The starting design is an antibody Fv modelled against a DUF2185 domain-containing protein from Bacillaceae. Its CDR-H3 lies on a largely hydrophobic patch of the target's strands, while the light chain faces acidic loops alongside.

Target sequence: MGNANWKQNQQGGYLSYHINVTYLGNEEPKYHVLKNPDGDGWVIGVFNSLIGGEYVPLEETGEELMIFPTVEEAKNYIDVK

Starting design: VH: QVQLQESGPGLVKPSETLSLTCTVSGFSVSLASLHWVRQAPGKGLEWLGVIYTDGNTHYNTPFTSRLTISVDTSKNQFSLKLSSVTAADTAVYYCARYYWFALDHWGQGTLVTVSS VL: EIVLTQSPDFQSVTPKEKVTITCRASQSVRKFLHWYQQKPDQSPKLLIKHGYILKSGIPSRFSGSGSGTDFTLTINSLEAEDAATYYCQQLYTAQSTFGQGTKLEIK

Predicted structure:
Amino acid sequence: MGNANWKQNQQGGYLSYHINVTYLGNEEPKYHVLKNPDGDGWVIGVFNSLIGGEYVPLEETGEELMIFPTVEEAKNYIDVK
Amino acid sequence: QVQLQESGPGLVKPSETLSLTCTVSGFSVSLASLHWVRQAPGKGLEWLGVIYTDGNTHYNTPFTSRLTISVDTSKNQFSLKLSSVTAADTAVYYCARYYWFALDHWGQGTLVTVSS
Amino acid sequence: EIVLTQSPDFQSVTPKEKVTITCRASQSVRKFLHWYQQKPDQSPKLLIKHGYILKSGIPSRFSGSGSGTDFTLTINSLEAEDAATYYCQQLYTAQSTFGQGTKLEIK
Repeated sequence: MGNANWKQNQQGGYLSYHINVTYLGNEEPKYHVLKNPDGDGWVIGVFNSLIGGEYVPLEETGEELMIFPTVEEAKNYIDVK
Repeated sequence: QVQLQESGPGLVKPSETLSLTCTVSGFSVSLASLHWVRQAPGKGLEWLGVIYTDGNTHYNTPFTSRLTISVDTSKNQFSLKLSSVTAADTAVYYCARYYWFALDHWGQGTLVTVSS
Repeated sequence: EIVLTQSPDFQSVTPKEKVTITCRASQSVRKFLHWYQQKPDQSPKLLIKHGYILKSGIPSRFSGSGSGTDFTLTINSLEAEDAATYYCQQLYTAQSTFGQGTKLEIK
């Protein structure tokens, strides 16, 4: 069962429509949960307004890329922050 | 499969406008940003600019007055226009897709020569 | 503008050797630094993203490390087909930049 606050895009990733940032006067989903393109699992991107609305890897300062075994674990990491 | 291919005139006269298209397949133009990069003969890579999925652009500072990057979603095409060209604009021009951190797919490149 | 300075500019190398190429940024780019390989008359090819992540399909002899301002690309046992020019790129700011390139040739 999908979380109603997360909406799937055409590439099978999920955008956080319940958690937004303001960019150029519009609200944009802050987080993008997507299948890891370089291996197993799921990864989280965060909206970066400094590069024109691209999603860049969510990493905590000083830590490596977080990889989650399931899409639900990735979503829950964001939802409980 | 993701593919990108640049096309346009190989020869452009000084002071005129260089115009290229990047035709893409294997992904939707609305779902990935597209970068343009060039390489003068024998030289390194020079980043030109980007068009993001929302249609917003950012251009490398020296090109802000001359460069336009656009998208035509009905044709699955991106375009580059560089006005007022000189011999210094002679280069191979590449389009490249940004997806998850980096430029993961590049076109084959097209040489544009600026000569009288 | 973030300037990326690669070292060396050129290196003549022997097959089976370990090769190290560095990229230094004029200010921190955290891990938003990527490595590309370009063979003569070909398009650049992505090798390493985000400092250390090997792109799917790239041989495991390639690896990357670093964060902040100092980054390294390593080829652990050079093969003849690795003769190419290597570029680093930062995508930390909207105005992206490339390093000047490092050319590897086979002795």

Numbering is sequential along each chain; binder residues are marked VH or VL, and unmarked residues are the target's. All structures and outcomes are computed predictions, with no laboratory measurement behind them.

The first mutant is VH D54->N + VH W100->V. The CDR-H2 aspartate grazes Y23 and G52, and the CDR-H3 tryptophan covers L34, P37, V43, I44 and G45. Relative to the start, the pair greatly strengthens the predicted association and is carried forward. The asparagine meets E28, the valine keeps L34 and P37, and VH F101 gains V43 and G45. A smaller residue may let its neighbour settle, though either mutation could be responsible.

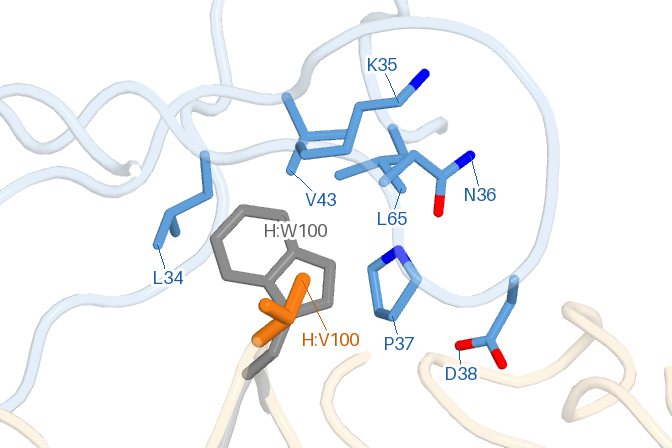
VH W100->V, old side chain gray and new orange, with target L34, P37 and V43 in blue. Throughout, dashed lines are the polar contacts of just the one model drawn; a bond that most other predictions lack is treated as absent in the text.

VH V100->L lengthens the side chain resting on L34 and P37. Next to the best design so far, this mutant is predicted to bind far worse. Leucine leaves P37 for Y55, V56 and P57, while VH F101 loses V43, G45 and V56, suggesting that the neighbours compete for space.

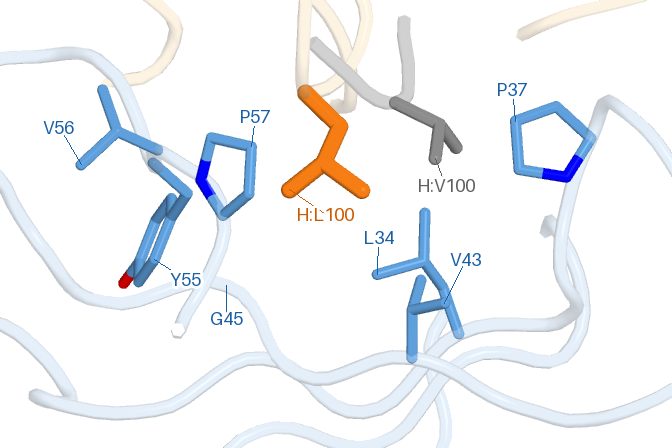
VH V100->L among target L34, P37, V56 and P57.

In VH S28->F + VH L31->E + VL Y92->F, the CDR-H1 serine brushes Q10 and Q11, the leucine lies against N9, Q10 and Q11, and the CDR-L3 tyrosine skims I51. With these mutations, the binder is expected to bind better, and all are kept. VH F28 rests on Q10, and VH E31 adds hydrogen bonds to the Q10 backbone and, through its own backbone, to Q11. VL F92 stays peripheral, so CDR-H1 is the likelier source of the gain.

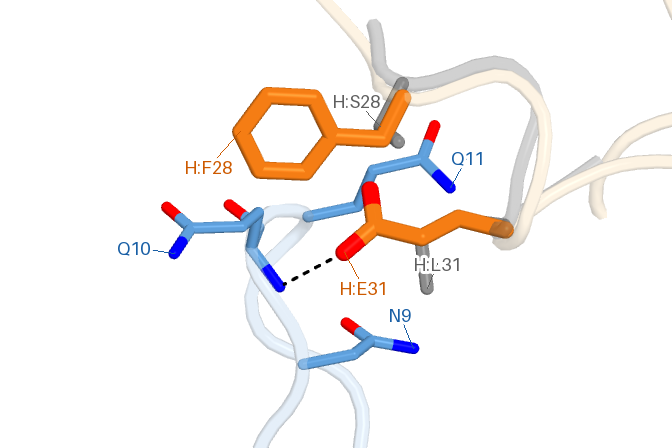
VH L31->E and VH S28->F beside target N9, Q10 and Q11.

VH Y98->F + VH Y99->F removes hydroxyls from CDR-H3. The first tyrosine touches E54 and hydrogen-bonds to the Y55 backbone; the second touches Q11 and L34. The prediction is a probable impairment. Both rings keep their packing, but the bond to Y55 disappears, as does one from VH N56 to G52, and these losses may contribute.

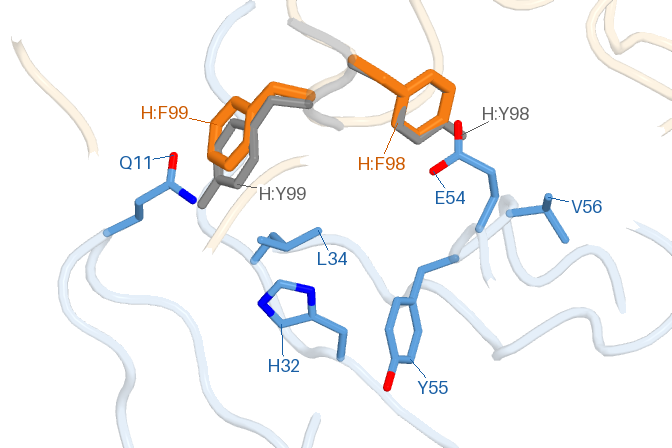
VH Y98->F and VH Y99->F near target Q11, L34, E54 and Y55.

VH Y52->D + VH R97->E replaces a CDR-H2 tyrosine lying along I51 to E54 and a CDR-H3 arginine hydrogen-bonded to Q11. Think of the pair as roughly neutral for predicted binding. The glutamate still bonds to Q11, and new hydrogen bonds from the aspartate to Y23 and VH N54 to E28 may offset the lost ring.

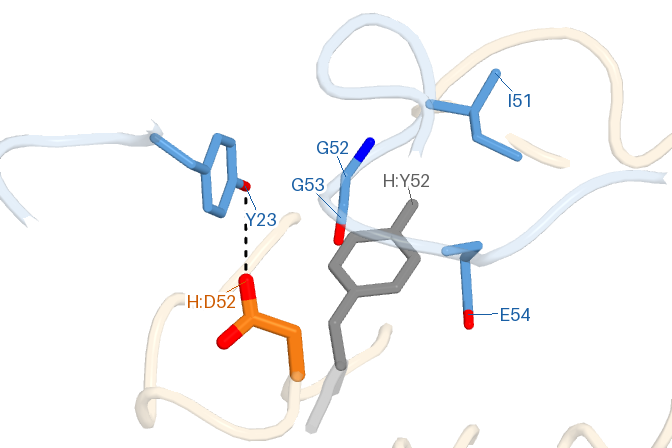
VH Y52->D with target Y23, I51 and E54.

VH F28->S + VH Y99->H + VL V29->I alters the ring on Q10, the ring on Q11 and L34, and a CDR-L1 valine without lasting target contact. The modelled association is essentially unaltered. Serine only brushes Q10 and isoleucine stays off the target, while histidine hydrogen-bonds to Q11, perhaps compensating for lost packing.

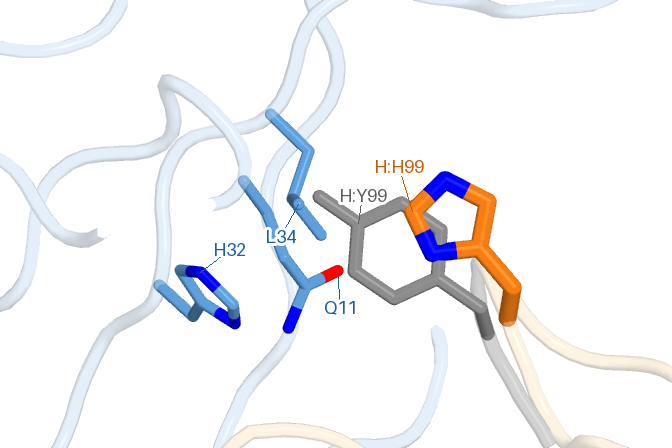
VH Y99->H near target Q11, H32 and L34.

In VL R30->H + VL S56->I, the CDR-L1 arginine forms salt bridges with E59 and E63, and the CDR-L2 serine's backbone bonds to D38. Next to the best design so far, the mutant is predicted to bind about equally well. Histidine loses contact, while isoleucine keeps the backbone bond and leans on D38. Either the bridges matter little or the new packing balances their loss.

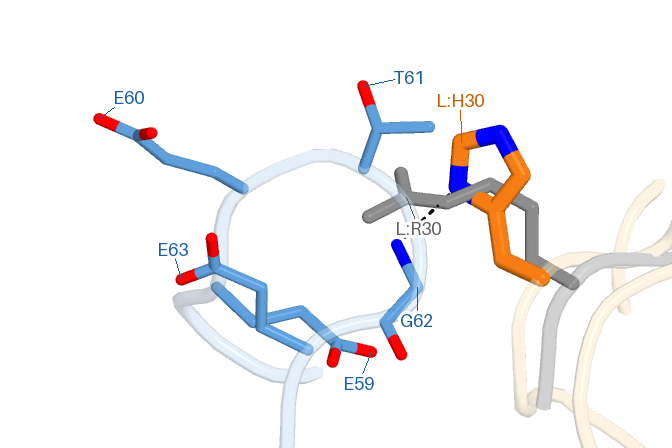
VL R30->H beside target E59 and E63.

VH E31->K + VH Y98->T + VL R30->K changes the glutamate on N9 to Q11, the tyrosine on E54 and Y55, and the arginine bridging E59 and E63. With these in place, the binder is expected to bind far worse. Its placement is too uncertain for contacts to explain the result.

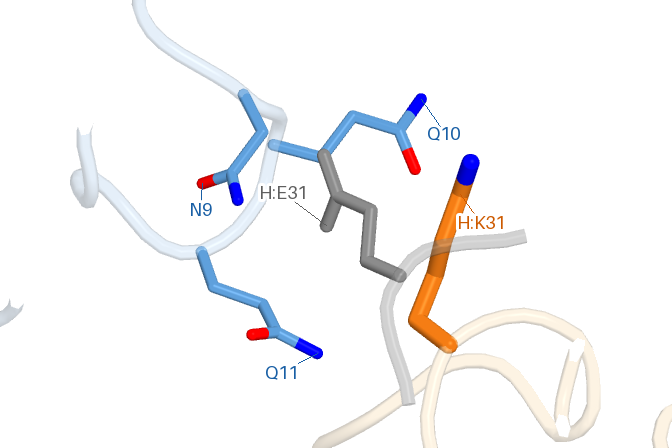
VH E31->K with target N9, Q10 and Q11.

VL A94->L enlarges a CDR-L3 alanine that sits against I51. The computed effect is a probable impairment. Leucine reaches both L50 and I51, but VH N56 loses its bond to the G52 backbone, so the added bulk may disturb the fit around this target loop.

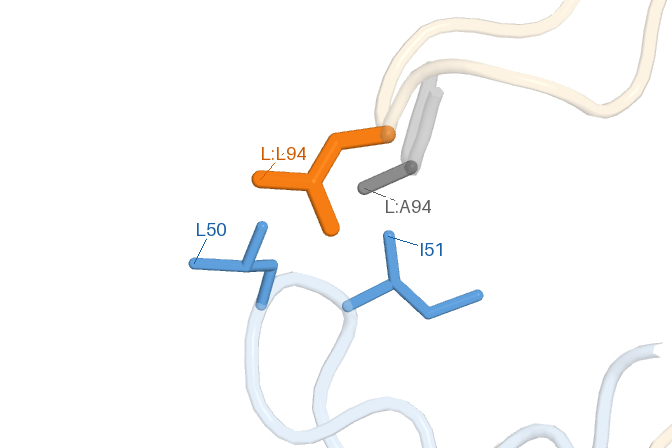
VL A94->L against target L50 and I51.

VH A32->N puts an amide on a CDR-H1 residue that scarcely reaches Q11. Think of it as an upgrade to predicted binding, and it is carried forward. Asparagine hydrogen-bonds to Q11, and VH Y99 gains P37, although VH F27 leaves Q11. The pairing with glutamine probably explains the benefit, since amides both donate and accept hydrogen bonds.

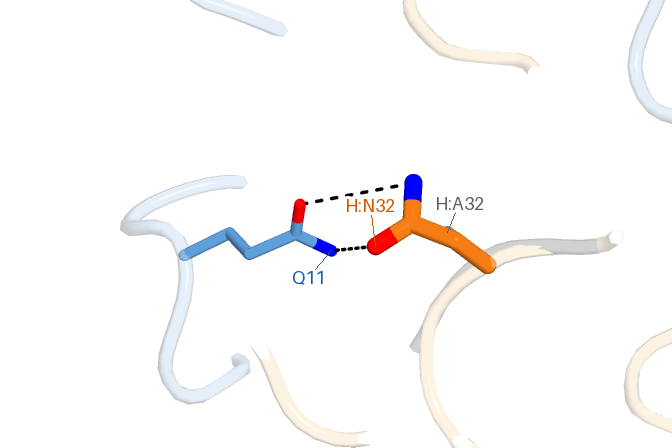
VH A32->N beside target Q11.

In VH F101->D + VL L54->D + VL A94->G, the CDR-H3 phenylalanine spans V43, G45, V56, P57 and L65, the CDR-L2 leucine grazes D38, and the alanine touches I51. Relative to the best design so far, the set weakens the predicted association. VH D101 retains only P57, VL D54 is off the target, and glycine hardly reaches I51. Placing a charge on the hydrophobic patch is the likeliest cost, though it is not isolated.

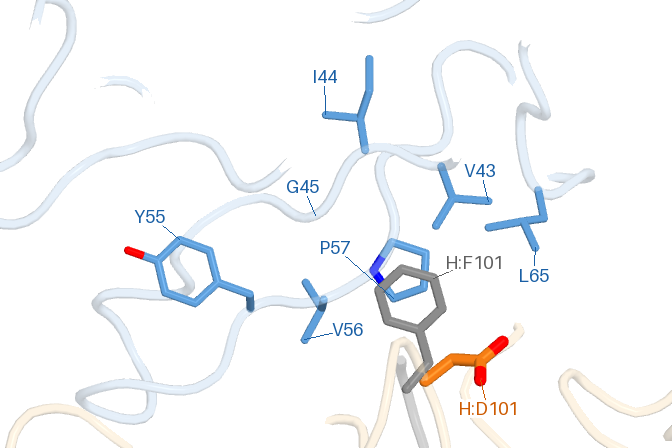
VH F101->D among target V43, G45, V56, P57 and L65.

VH N32->V + VH S33->P + VH Y99->F replaces CDR-H1 residues hydrogen-bonded to Q11 and E54, respectively, and the tyrosine on Q11, L34 and P37. This mutant is predicted to bind far worse. Neither valine nor proline keeps the hydrogen bond, and phenylalanine holds only Q11. VH N56 also loses its bonds to Y23 and G52, suggesting a broadly disrupted polar network.

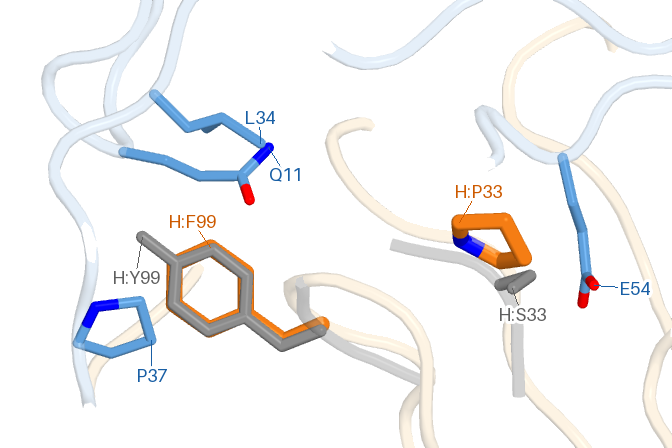
VH Y99->F and VH S33->P with target Q11, L34, P37 and E54.

VH Y99->F + VH V100->L changes neighbours that share L34 and P37, the tyrosine also touching Q11. With both in place, the binder is expected to bind far worse. Phenylalanine leaves Q11, leucine trades P37 for V43, and CDR-H2 loses hydrogen bonds to Y23 and G52. Given its effect alone, leucine is the likely cause.

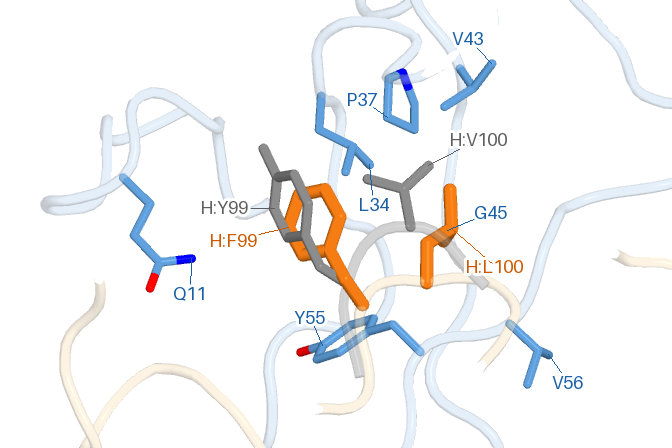
VH V100->L and VH Y99->F near target Q11, L34, P37 and V43.

VH F28->S + VH Y99->E + VL F32->R removes the ring on Q10, the ring on Q11, L34 and P37, and a CDR-L1 ring on V56 and P57. The prediction is a probable wash. Serine and glutamate make only glancing contact, but arginine keeps V56 and P57 and adds a salt bridge to E59, which may compensate.

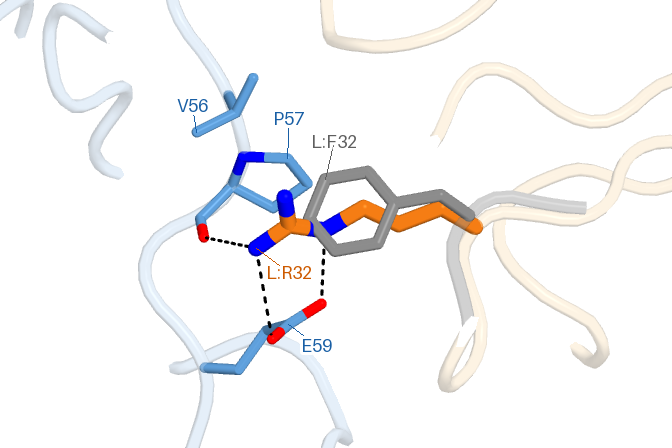
VL F32->R beside target V56, P57 and E59.

VH Y99->F alone takes the hydroxyl from the ring on Q11, L34 and P37. Think of it as about neutral for modelled binding. Phenylalanine keeps Q11 and P37. The hydroxyl appears dispensable, which points to the accompanying changes in the earlier mutants that carry this mutation.

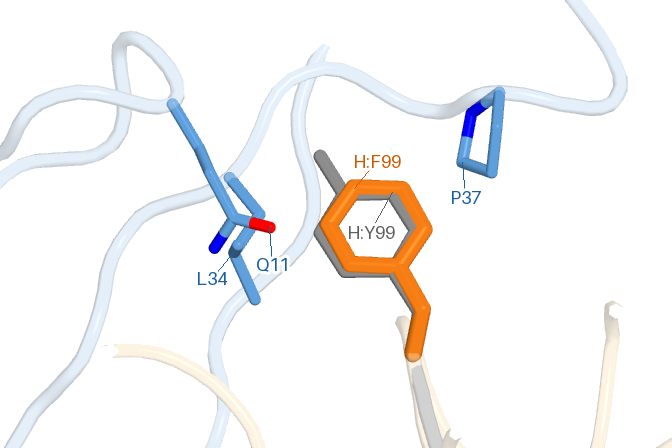
VH Y99->F with target Q11, L34 and P37.

VL F32->V shrinks the side chain lying on V56 and P57. Relative to the best design so far, it leaves the predicted association about the same. Valine makes no lasting target contact, so the ring's packing seems to contribute little.

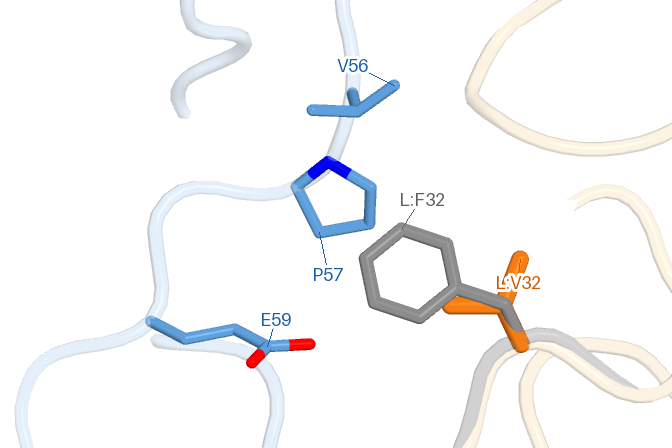
VL F32->V near target V56, P57 and E59.

VH F28->Y + VH Y98->R + VL F32->M exchanges the rings on Q10, on E54 and Y55, and on V56 and P57. The mutant is predicted to bind worse. All these contacts persist, and arginine adds a salt bridge to E54, while VH Y99 loses L34. The contacts do not clearly explain the decline.

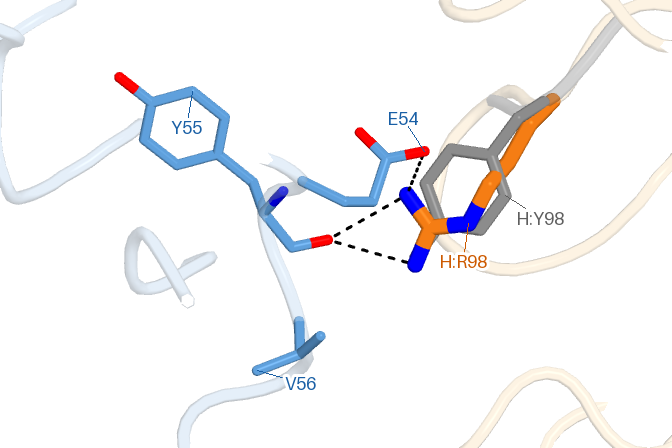
VH Y98->R beside target E54, Y55 and V56.

In VH V100->L + VL I53->V + VL K55->L, the valine sits on L34 and P37, while in CDR-L2 the isoleucine touches L65 and the lysine forms a salt bridge with D38. With these mutations, the binder is expected to bind far worse. VH L100 adds V43, contact with L65 fades at VL V53, and the salt bridge is lost. The light-chain changes may contribute, but the result matches every other mutant with VH L100.

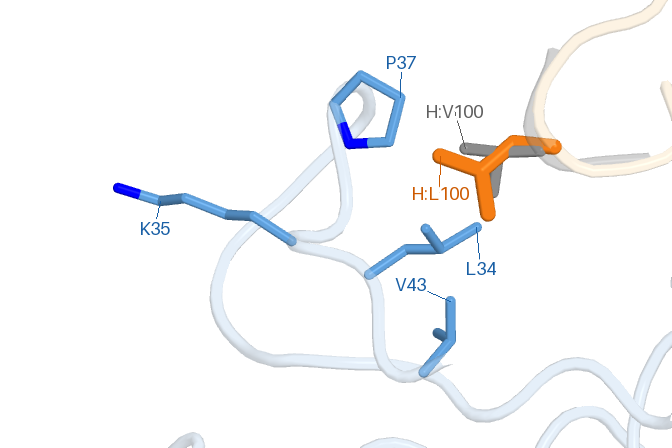
VH V100->L among target L34, K35, P37 and V43.

The best design overall carries VH S28->F + VH L31->E + VH A32->N + VH D54->N + VH W100->V + VL Y92->F and is predicted to bind far better than the start.

Final design: VH: QVQLQESGPGLVKPSETLSLTCTVSGFFVSENSLHWVRQAPGKGLEWLGVIYTNGNTHYNTPFTSRLTISVDTSKNQFSLKLSSVTAADTAVYYCARYYVFALDHWGQGTLVTVSS VL: EIVLTQSPDFQSVTPKEKVTITCRASQSVRKFLHWYQQKPDQSPKLLIKHGYILKSGIPSRFSGSGSGTDFTLTINSLEAEDAATYYCQQLFTAQSTFGQGTKLEIK

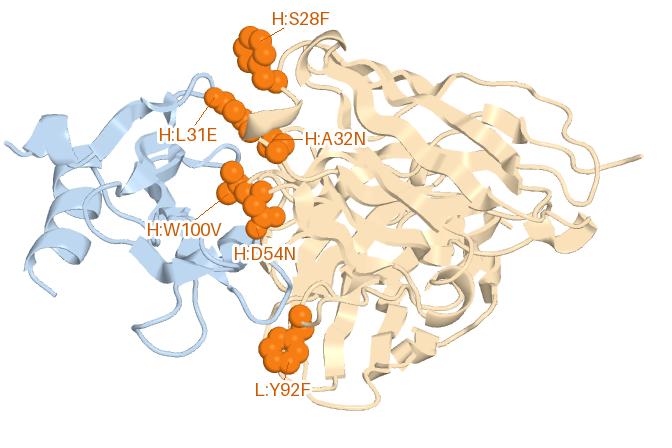
The final complex, target pale blue and binder pale orange, with side chains that differ from the start as orange spheres.

The predictions favor a closely fitted hydrophobic centre: compact VH V100 on L34 and P37, beside aromatic VH F101 across V43, G45, V56, P57 and L65. Around it they favor hydrogen-bonding side chains, with VH E31 and VH N32 at the Q10 and Q11 loop, VH S33 at E54, VH Y98 at the Y55 backbone, and CDR-H2 asparagines at G52. Of these polar residues, only VH N32 is tested alone.

The light chain meets D38 and E59 with basic side chains and suits a small alanine, VL A94, at I51. VL F32 and VH Y99 tolerate substitution, as do VH F28, VH Y52 and VL R30 in the combinations tried. The predictions argue most clearly against leucine in place of VH V100 or VL A94 and, from combined mutants, against putting a charge at VH F101, replacing VH Y98 or stripping the hydrogen bonds from CDR-H1.